Biochemist: The site on this type III secretion protein from Methylobacterium mixes greasy side chains with charged ones, across both helices and strands. A small binder has to cover the first kind without stranding the second away from water.

The target sequence: MPARTSGAGVAYSDGSTIGEALRALLGPEAGLDADGRVRLDFRGDVTLVLECPAGAEVAFLHAAVLRSDAAEHLRSALSWNLFGLPLPGAWLAFDAPERTILLCRTVPRRCDGGQLDTILAEHLGAVATLRERFAAASGEPEAAQPFASESYTFRL

The starting binder: MKKKEEYEEENEQFKKNLKQFKEFFEKMTKSLKPNLEKNPSVRRWFKRTKDFIDAAEKILKEE

Co-folded model of the target and the binder:
């Protein structure tokens, strides 16, 4: 219980930490796990994974778009990557072990709940758009979501 | 099937896109290099982006 809801602990000079933003957005039980990760499940459809590595100047947000390693899908993803994506500053990556195309972006280490809400909403919208693009090209879309049983999961 | 000219244009565009993405990746890794060995999350991010580049390069070699 306390580990999931531990407060800011360390004094910060400006702005909210991501942990504080998560609690502001999702309630006092929200938080990052011991590895700085959290899974945010949206209506059983899209899972966003937020990772906040210790000592790094940014955090990482990712979501599965399509489970595929097909050449046609990777060609499409590359053709859209970077400047053709529905979300500026994001990029498509590939989880080879899971054969899954992911949408990724960086997240400021300091943000408040409103800023985080905007970031998450933008990522969700971009995932939806990209899933539609893959569906229009193939007619056989499948979304895959990486699973980590040790991560905190919050349903929204 | 597409004409030879259309295939050649698509491959050149693919190579340009891959070059742009590799340059993006290089810029990102320079800013994160100090954290690569100590942070599993940074290593996962690095691997996923590198795996995309590797997969794209494999497609070029198998055409």
């Amino acid at each position: 219980m306390p580990a999931r809801t531990s407060g800011a602990g360390v004094a910060y000079s400006d702005g909210s930490t991501i942990g504080e933003a998560l609690r502001a957005l999702l309630g006092p039980e929200a938080g990052l796990d011991a590895d700085g990760r959290v899974r945010l499940d949206f209506r059983g459809d899209v899972t966003l994974v937020l990772e906040c590595p210790a000592g790094a100047e940014v955090a990482f947000l990712h979501a599965a778009v399509l489970r595929s390693d097909a050449a046609e899908h990777l060609r499409s993803a590359l053709s859209w990557n970077l400047f053709g994506l529905p979300l500026p500053g994001a990029w498509l990556a590939f989880d080879a072990p899971e054969r899954t195309i992911l949408l990724c972006r960086t997240v400021p280490r300091r943000c408040d709940g409103g800023q985080l809400d905007t970031i998450l909403a933008e990522h969700l919208g971009a995932v939806a758009t990209l899933r539609e693009r893959f569906a229009a090209a193939s007619g056989e879309p499948e979304a895959a979501q990486p699973f980590a049983s040790e991560s905190y999961t919050f349903r929204l | 099937m597409k004409k030879k000219e259309e295939y050649e244009e698509e491959n050149e565009q693919f190579k340009k896109n891959l070059k742009q993405f590799k340059e993006f990746f290089e810029k990102m890794t320079k800013s994160l290099k100090p954290n690569l060995e100590k942070n599993p999350s940074v290593r996962r991010w690095f691997k996923r982006t590198k795996d995309f580049i590797d997969a794209a390069e494999k497609i070029l070699k198998e055409e």

Structural biologist: The binder lays two helices across that surface. Every structure and effect on binding here comes from computation, not experiment. Each design is compared with the best so far, the incumbent.

Biochemist: Do Val42Ile and Phe52Tyr, both in the second helix, make a better or a worse binder?

Structural biologist: A worse one, as predicted. Ile42 keeps the contact with target Pro53 and adds Phe60. Phe52 sits among the target's Leu74, Ala77, Leu78, Ala93 and Phe94; tyrosine stays there and hydrogen-bonds to the backbone of Leu74 and Leu78. Burying a hydroxyl may cost more than those bonds repay, but neither replacement is isolated.

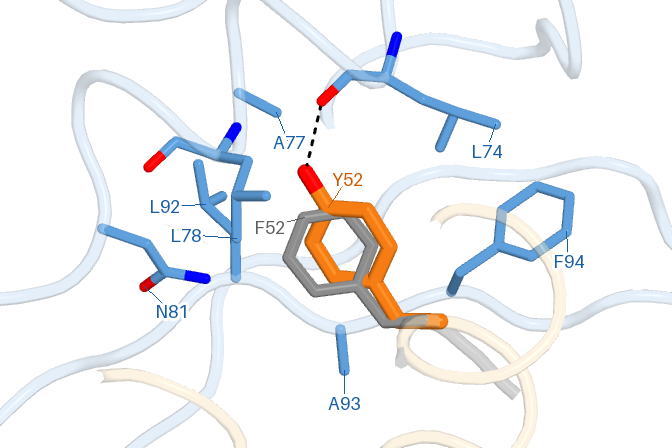
Phe52Tyr beside target Leu74, Leu78 and Phe94, with the old side chain gray, the new one orange and target residues blue. The close-ups each come from a single predicted structure, whose polar contacts are dashed; the text goes by what most predictions agree on, which may be fewer bonds.

Biochemist: Is complex formation favoured or disfavoured by Ser41Lys, early in that helix?

Structural biologist: Disfavoured, in the model. Serine lies against target Glu51 and Pro53, while lysine touches only the proline. It forms no salt bridge with Glu51, and binder Arg48 trades its own bridge there for one with target Asp95.

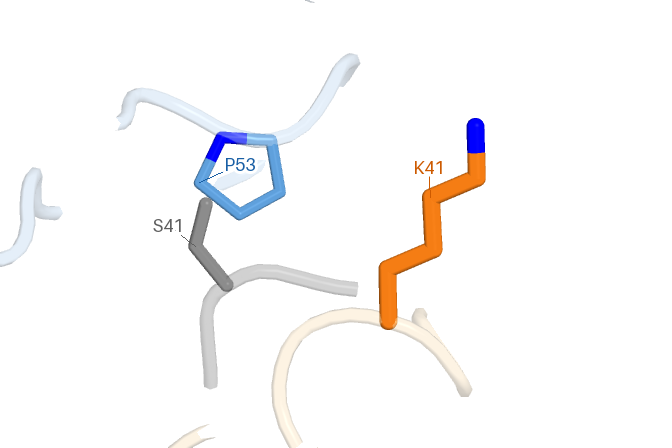
Ser41Lys near target Pro53, with the old binder laid onto the new pose.

Biochemist: Tell me whether Ala56Leu, further along, leaves binding better or worse.

Structural biologist: Better, by prediction, so this becomes the incumbent. Alanine only grazes target Leu78, whereas leucine rests on both Leu74 and Leu78. It probably fills spare room against the greasy face of the target's helix.

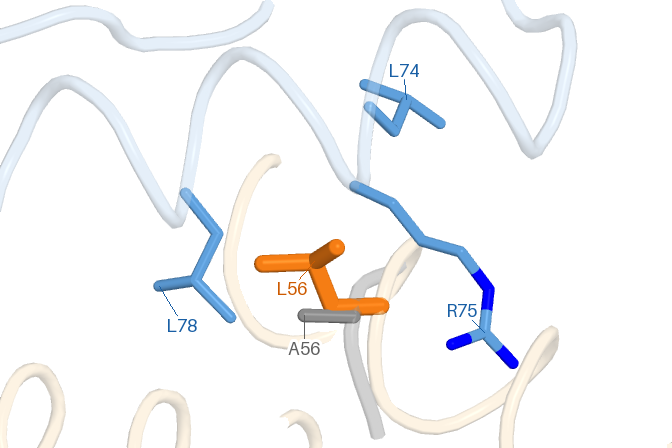
Ala56Leu with target Leu74, Arg75 and Leu78.

Biochemist: With Leu56 in place, how do you assess Asp51Glu in the second helix?

Structural biologist: As a far worse predicted binder. Aspartate lies on target Phe94 and Ala96. Glutamate gains a hydrogen bond to the Ala96 backbone, but leaves Phe94 and brings its charge near target Asp95. One extra methylene seems to turn a snug fit into repulsion.

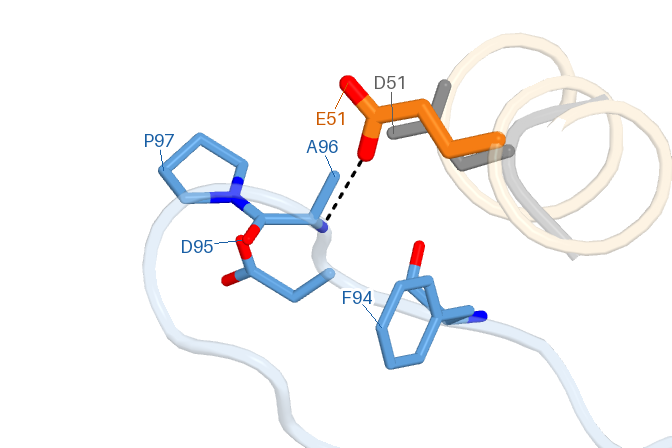
Asp51Glu by target Phe94, Asp95 and Ala96, with the old binder laid onto the new pose.

Biochemist: Do Leu36Ile and Arg44Glu favour or disfavour the complex?

Structural biologist: They are predicted to disfavour it. Leu36, in the first helix, touches target Gly55 and Ala56. Arg44, in the second, bridges to target Glu51, though it also sits near the like charge of Arg37. Neither new residue keeps a steady contact, so either loss could matter.

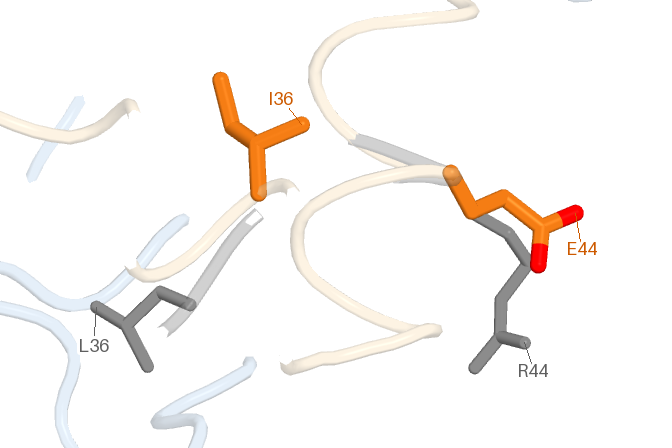
Leu36Ile and Arg44Glu, with the old binder laid onto the new pose and no target residue close enough to draw.

Biochemist: Does Leu18Ala, in the first helix, leave binding better or worse than the incumbent's?

Structural biologist: Far worse, the model says. Both residues merely brush target Leu78, so direct contact doesn't explain it. Binder Phe24 loses target Trp91 and binder Trp45 loses Arg105, which suggests that the leucine helps hold the binder's own helices in position.

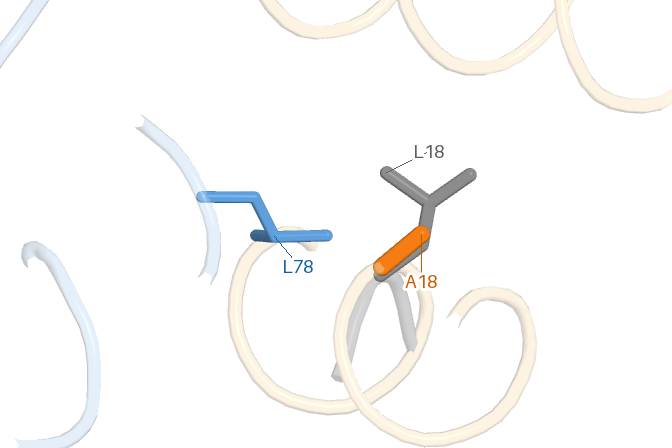
Leu18Ala near target Leu78.

Biochemist: Would Gln20Trp, in the same helix, give a better or a worse binder?

Structural biologist: A worse one, computationally. Glutamine already lies against target Leu82, and the indole finds no further partner. Binder Asp51 gains a hydrogen bond to the target's Ala96 backbone, but Phe24 comes off target Trp91. The bulk may shift the helix slightly.

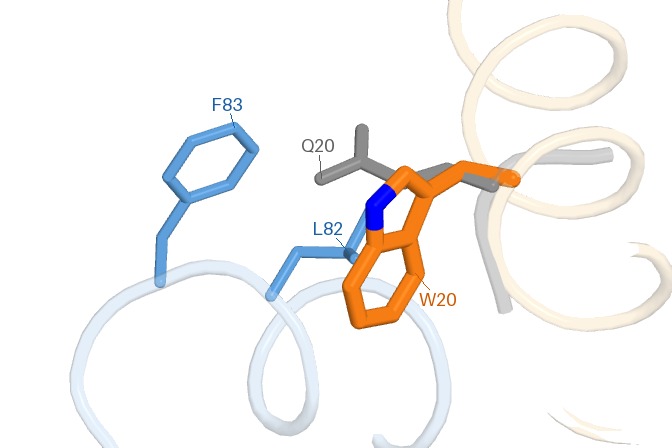
Gln20Trp beside target Leu82 and Phe83.

Biochemist: Is association favoured or disfavoured by Trp45Thr in the second helix?

Structural biologist: Neither; predicted binding is about the same, and the incumbent stays. Tryptophan spreads over target Phe60, Leu61, Trp91, Cys104 and Arg105, while threonine keeps only Phe60 and Trp91. The outer contacts apparently add little, or are offset as binder Ser41 and Arg44 settle against target Glu51 and Arg37.

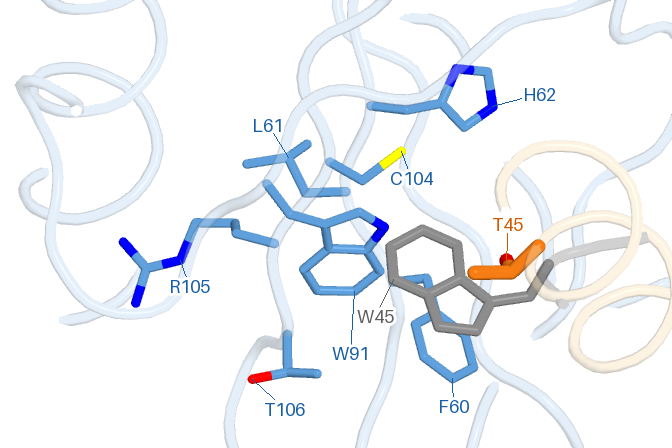
Trp45Thr with target Phe60, Trp91, Cys104 and Arg105.

Biochemist: Tell me how Phe52Arg compares with the incumbent.

Structural biologist: Its predicted binding is far worse. No reliable pose emerges, so I can't describe new contacts. The phenyl ring occupies a hydrophobic pocket between target Leu74, Leu78 and Phe94, presumably a poor place to bury a charge.

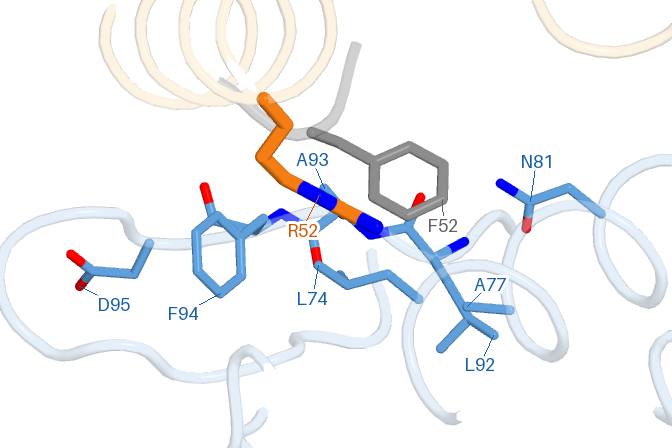
Phe52Arg near target Leu74, Ala77 and Phe94, with the variant laid onto the earlier design's pose.

Biochemist: Does Phe52His make a better or a worse binder?

Structural biologist: A far worse one by prediction, again with no trustworthy placement on the target. Histidine keeps a flat ring, but a smaller and more polar one. Aromaticity alone doesn't seem to satisfy this pocket.

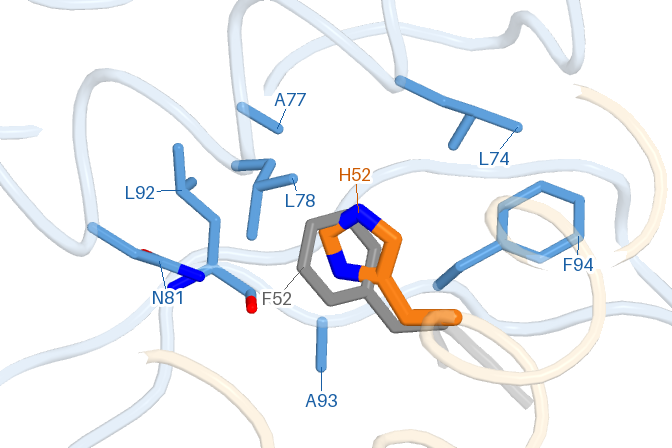
Phe52His among target Leu74, Leu78, Ala93 and Phe94.

Biochemist: Is the complex favoured or disfavoured by Leu32Phe with Asn35Leu, late in the first helix?

Structural biologist: Favoured, in the calculation, and this design takes over as incumbent. Neither old residue holds a steady contact in the previous incumbent. Now Phe32 lies on target Val58 and Phe60, Leu35 meets target Ala56, and binder Phe46 also reaches Phe60. Binder Arg44 and Arg48 give up target Glu51, with Arg48 turning to Asp95. Wider nonpolar coverage is the likely gain, though the credit belongs to the pair.

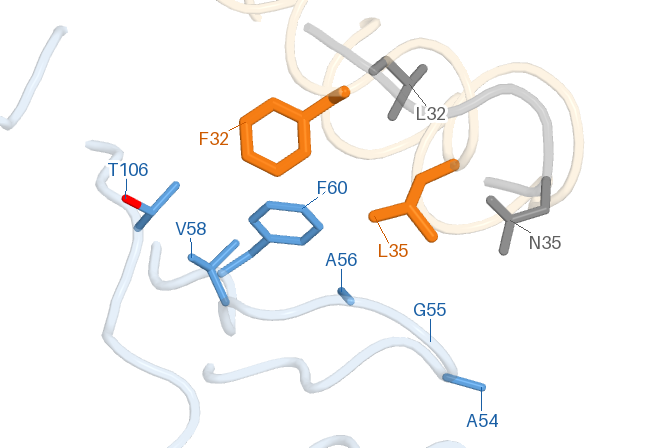
Leu32Phe and Asn35Leu with target Ala56, Val58 and Phe60.

Biochemist: Against that new incumbent, does Thr49Ile in the second helix bind better or worse?

Structural biologist: Worse, as modelled. Threonine hydrogen-bonds to target Trp91; isoleucine has a similar branched shape but no hydroxyl, and only skims Ala93. Binder Phe46 also loses target Phe60. Even amid greasy residues, a polar group with a partner appears worth keeping.

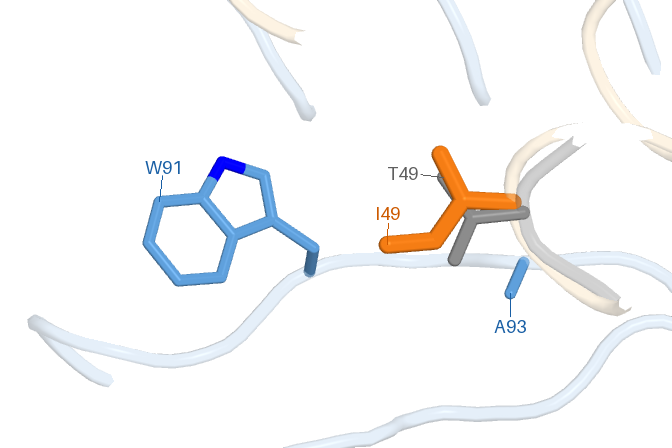
Thr49Ile beside target Trp91 and Ala93.

Biochemist: Would you judge Ser41Arg a better or a worse binder?

Structural biologist: Neither; it is predicted to be comparable and isn't carried forward. In this incumbent the serine has no steady partner. Arginine reaches target Asp35 and hydrogen-bonds to its backbone, but also approaches target Arg37, so attraction and repulsion may cancel.

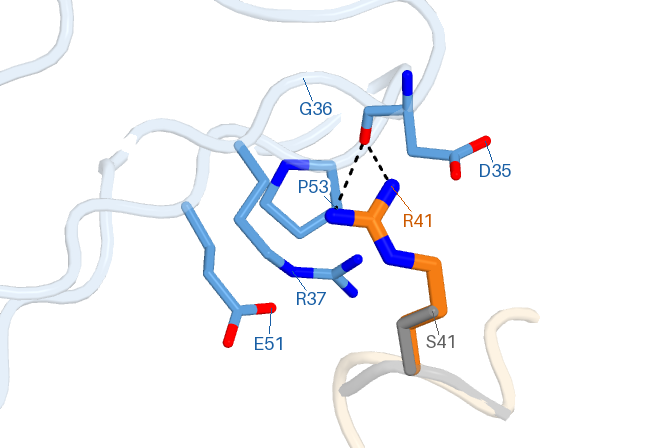
Ser41Arg with target Asp35, Arg37, Glu51 and Pro53.

Biochemist: Do Asp51Glu and Glu63Phe together favour or disfavour complex formation?

Structural biologist: They strongly disfavour it, in the model. Binder Glu51 again leaves target Phe94 and nears Asp95. At the binder's tail, Glu63 bridges to target Arg75, whereas phenylalanine finds no lasting contact. Asp51Glu could suffice to explain the drop, so the value of that bridge is uncertain.

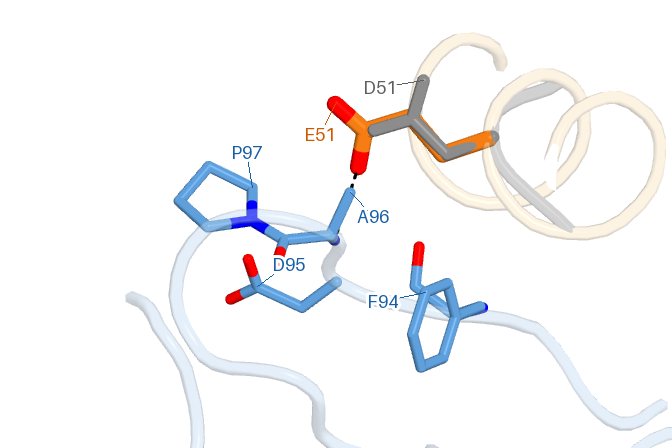
Asp51Glu with target Phe94, Asp95, Ala96 and Pro97.

Biochemist: And does Asp51Glu alone leave this incumbent binding better or worse?

Structural biologist: Far worse, by prediction, even with Glu63 intact. The same exchange recurs: a hydrogen bond to the target's Ala96 backbone, at the price of losing Phe94 and crowding Asp95. Binder Phe24 also slips off target Trp91, and new contacts from Ser41 don't compensate.

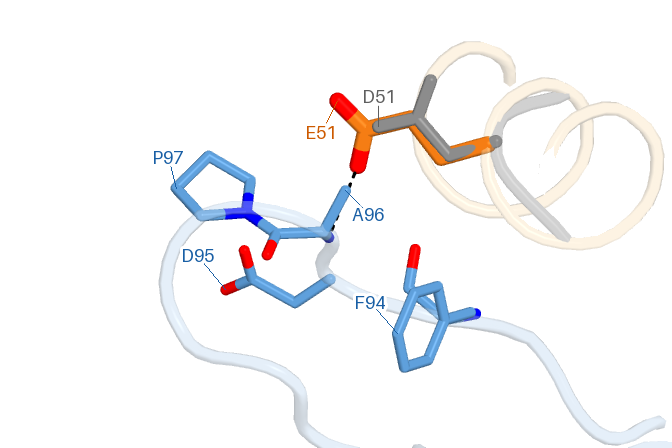
Asp51Glu on its own, beside target Phe94, Asp95 and Ala96.

Biochemist: Do Phe14Met and Phe52Glu produce a better or a worse binder?

Structural biologist: A far worse predicted binder, whose position on the target is unresolved. Phe14, in the first helix, normally rests on target Arg75 and Leu78. I suspect the carboxylate replacing the pocket's phenyl ring, given the arginine and histidine results, but the methionine's share is unknown.

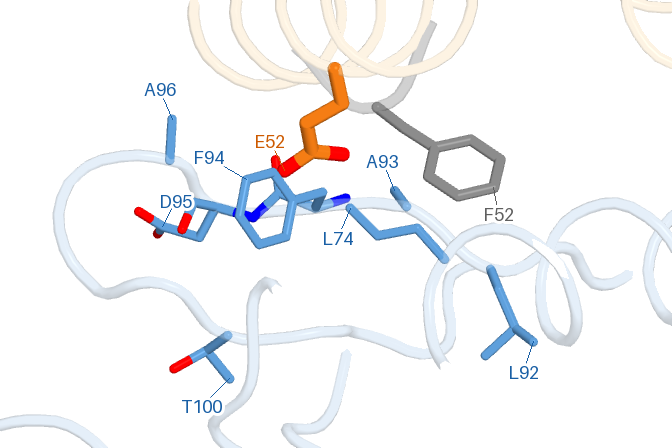
Phe52Glu near target Leu74, Ala93 and Phe94, with the variant laid onto the earlier design's pose.

Biochemist: Is binding favoured or disfavoured by Trp45Ile with Arg48Trp, a helical turn apart?

Structural biologist: Neither; it is computed to be about equal, so the incumbent stands. Ile45 keeps target Phe60 and trades Trp91 and Cys104 for His62. Arg48 lies along target Asp95 and Leu102, bridges to Asp95 and makes a backbone-to-backbone hydrogen bond with Phe94. Trp48 swaps the salt bridge for a hydrogen bond, keeps the rest and adds packing on His62 and Phe94, which may make up for the charge.

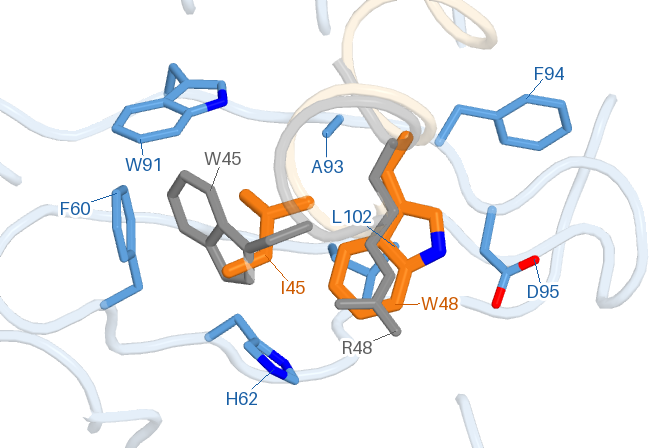
Arg48Trp and Trp45Ile with target Phe60, His62, Phe94, Asp95 and Leu102.

Biochemist: Tell me whether Arg48Ser binds better or worse than the incumbent.

Structural biologist: Worse, according to the prediction. The backbone bond to target Phe94 survives, but serine reaches neither Asp95 nor Leu102. The side chain itself evidently contributes, through reach, polarity or both.

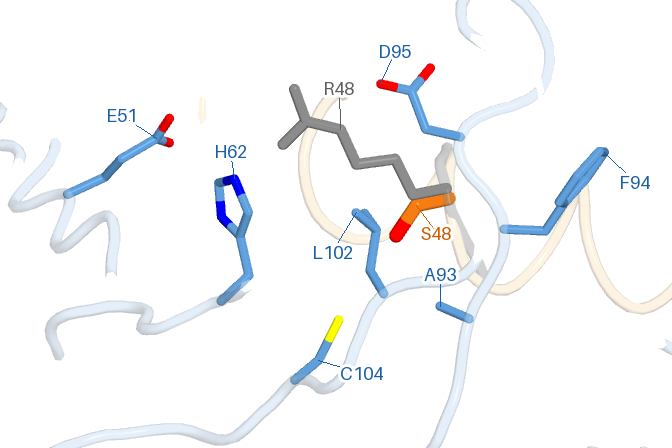
Arg48Ser near target Phe94, Asp95 and Leu102.

Biochemist: Do Phe14Trp and Arg48Ile make a better or a worse binder?

Structural biologist: A far worse one, as computed. Trp14 keeps target Arg75 but loses Leu78. Ile48 touches target Ala93, Asp95 and Leu102 and retains the backbone bond, yet offers Asp95 no polar partner. Binder Phe24 and Met28 also leave target Trp91. I can't divide the blame between the replacements.

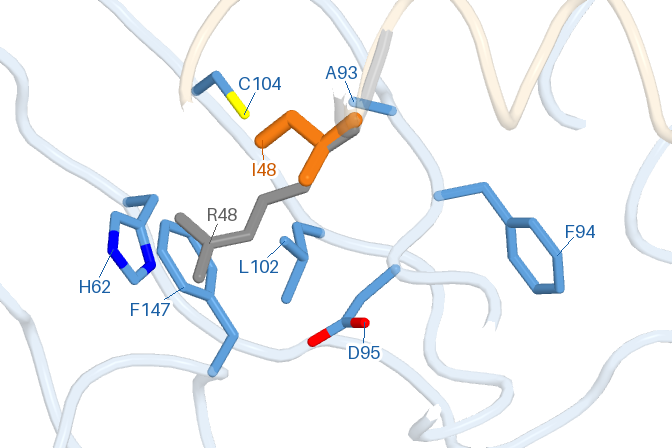
Arg48Ile with target Ala93, Phe94, Asp95 and Leu102.

Biochemist: Which design comes out best overall?

Structural biologist: The one carrying Ala56Leu, Leu32Phe and Asn35Leu. It is predicted to bind far better than the start, with a confidently modelled interface.

Its sequence: MKKKEEYEEENEQFKKNLKQFKEFFEKMTKSFKPLLEKNPSVRRWFKRTKDFIDALEKILKEE

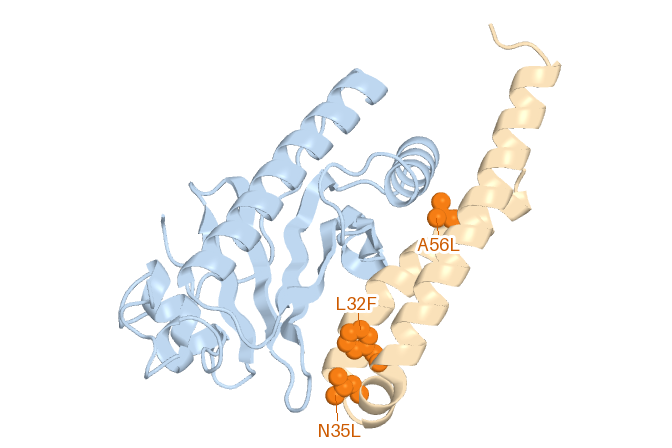
The whole final complex, target pale blue and binder pale orange, with side chains that differ from the start as orange spheres.

Biochemist: So what does this target want from a binder?

Structural biologist: The predictions favour a broad hydrophobic face. Binder Phe52 fills the pocket by target Leu74, Leu78 and Phe94, with Leu56 extending the cover and Phe14 and Phe21 also on Leu78. Phe24 and Met28 lie on target Trp91, while Phe32 and Leu35 together cover the patch from Ala56 to Phe60. Leu18 is worth keeping, probably as internal support.

They also favour a few well-placed polar groups on the binder: a hydroxyl at 49 for target Trp91, the short aspartate at 51, and a long side chain at 48 able to bond with target Asp95. Position 45 tolerates something smaller, and lengthening 41 brings no predicted gain. What they discourage is polarity or charge at 52, glutamate at 51, tryptophan at 20, and cutting back the side chains at 18 or 48.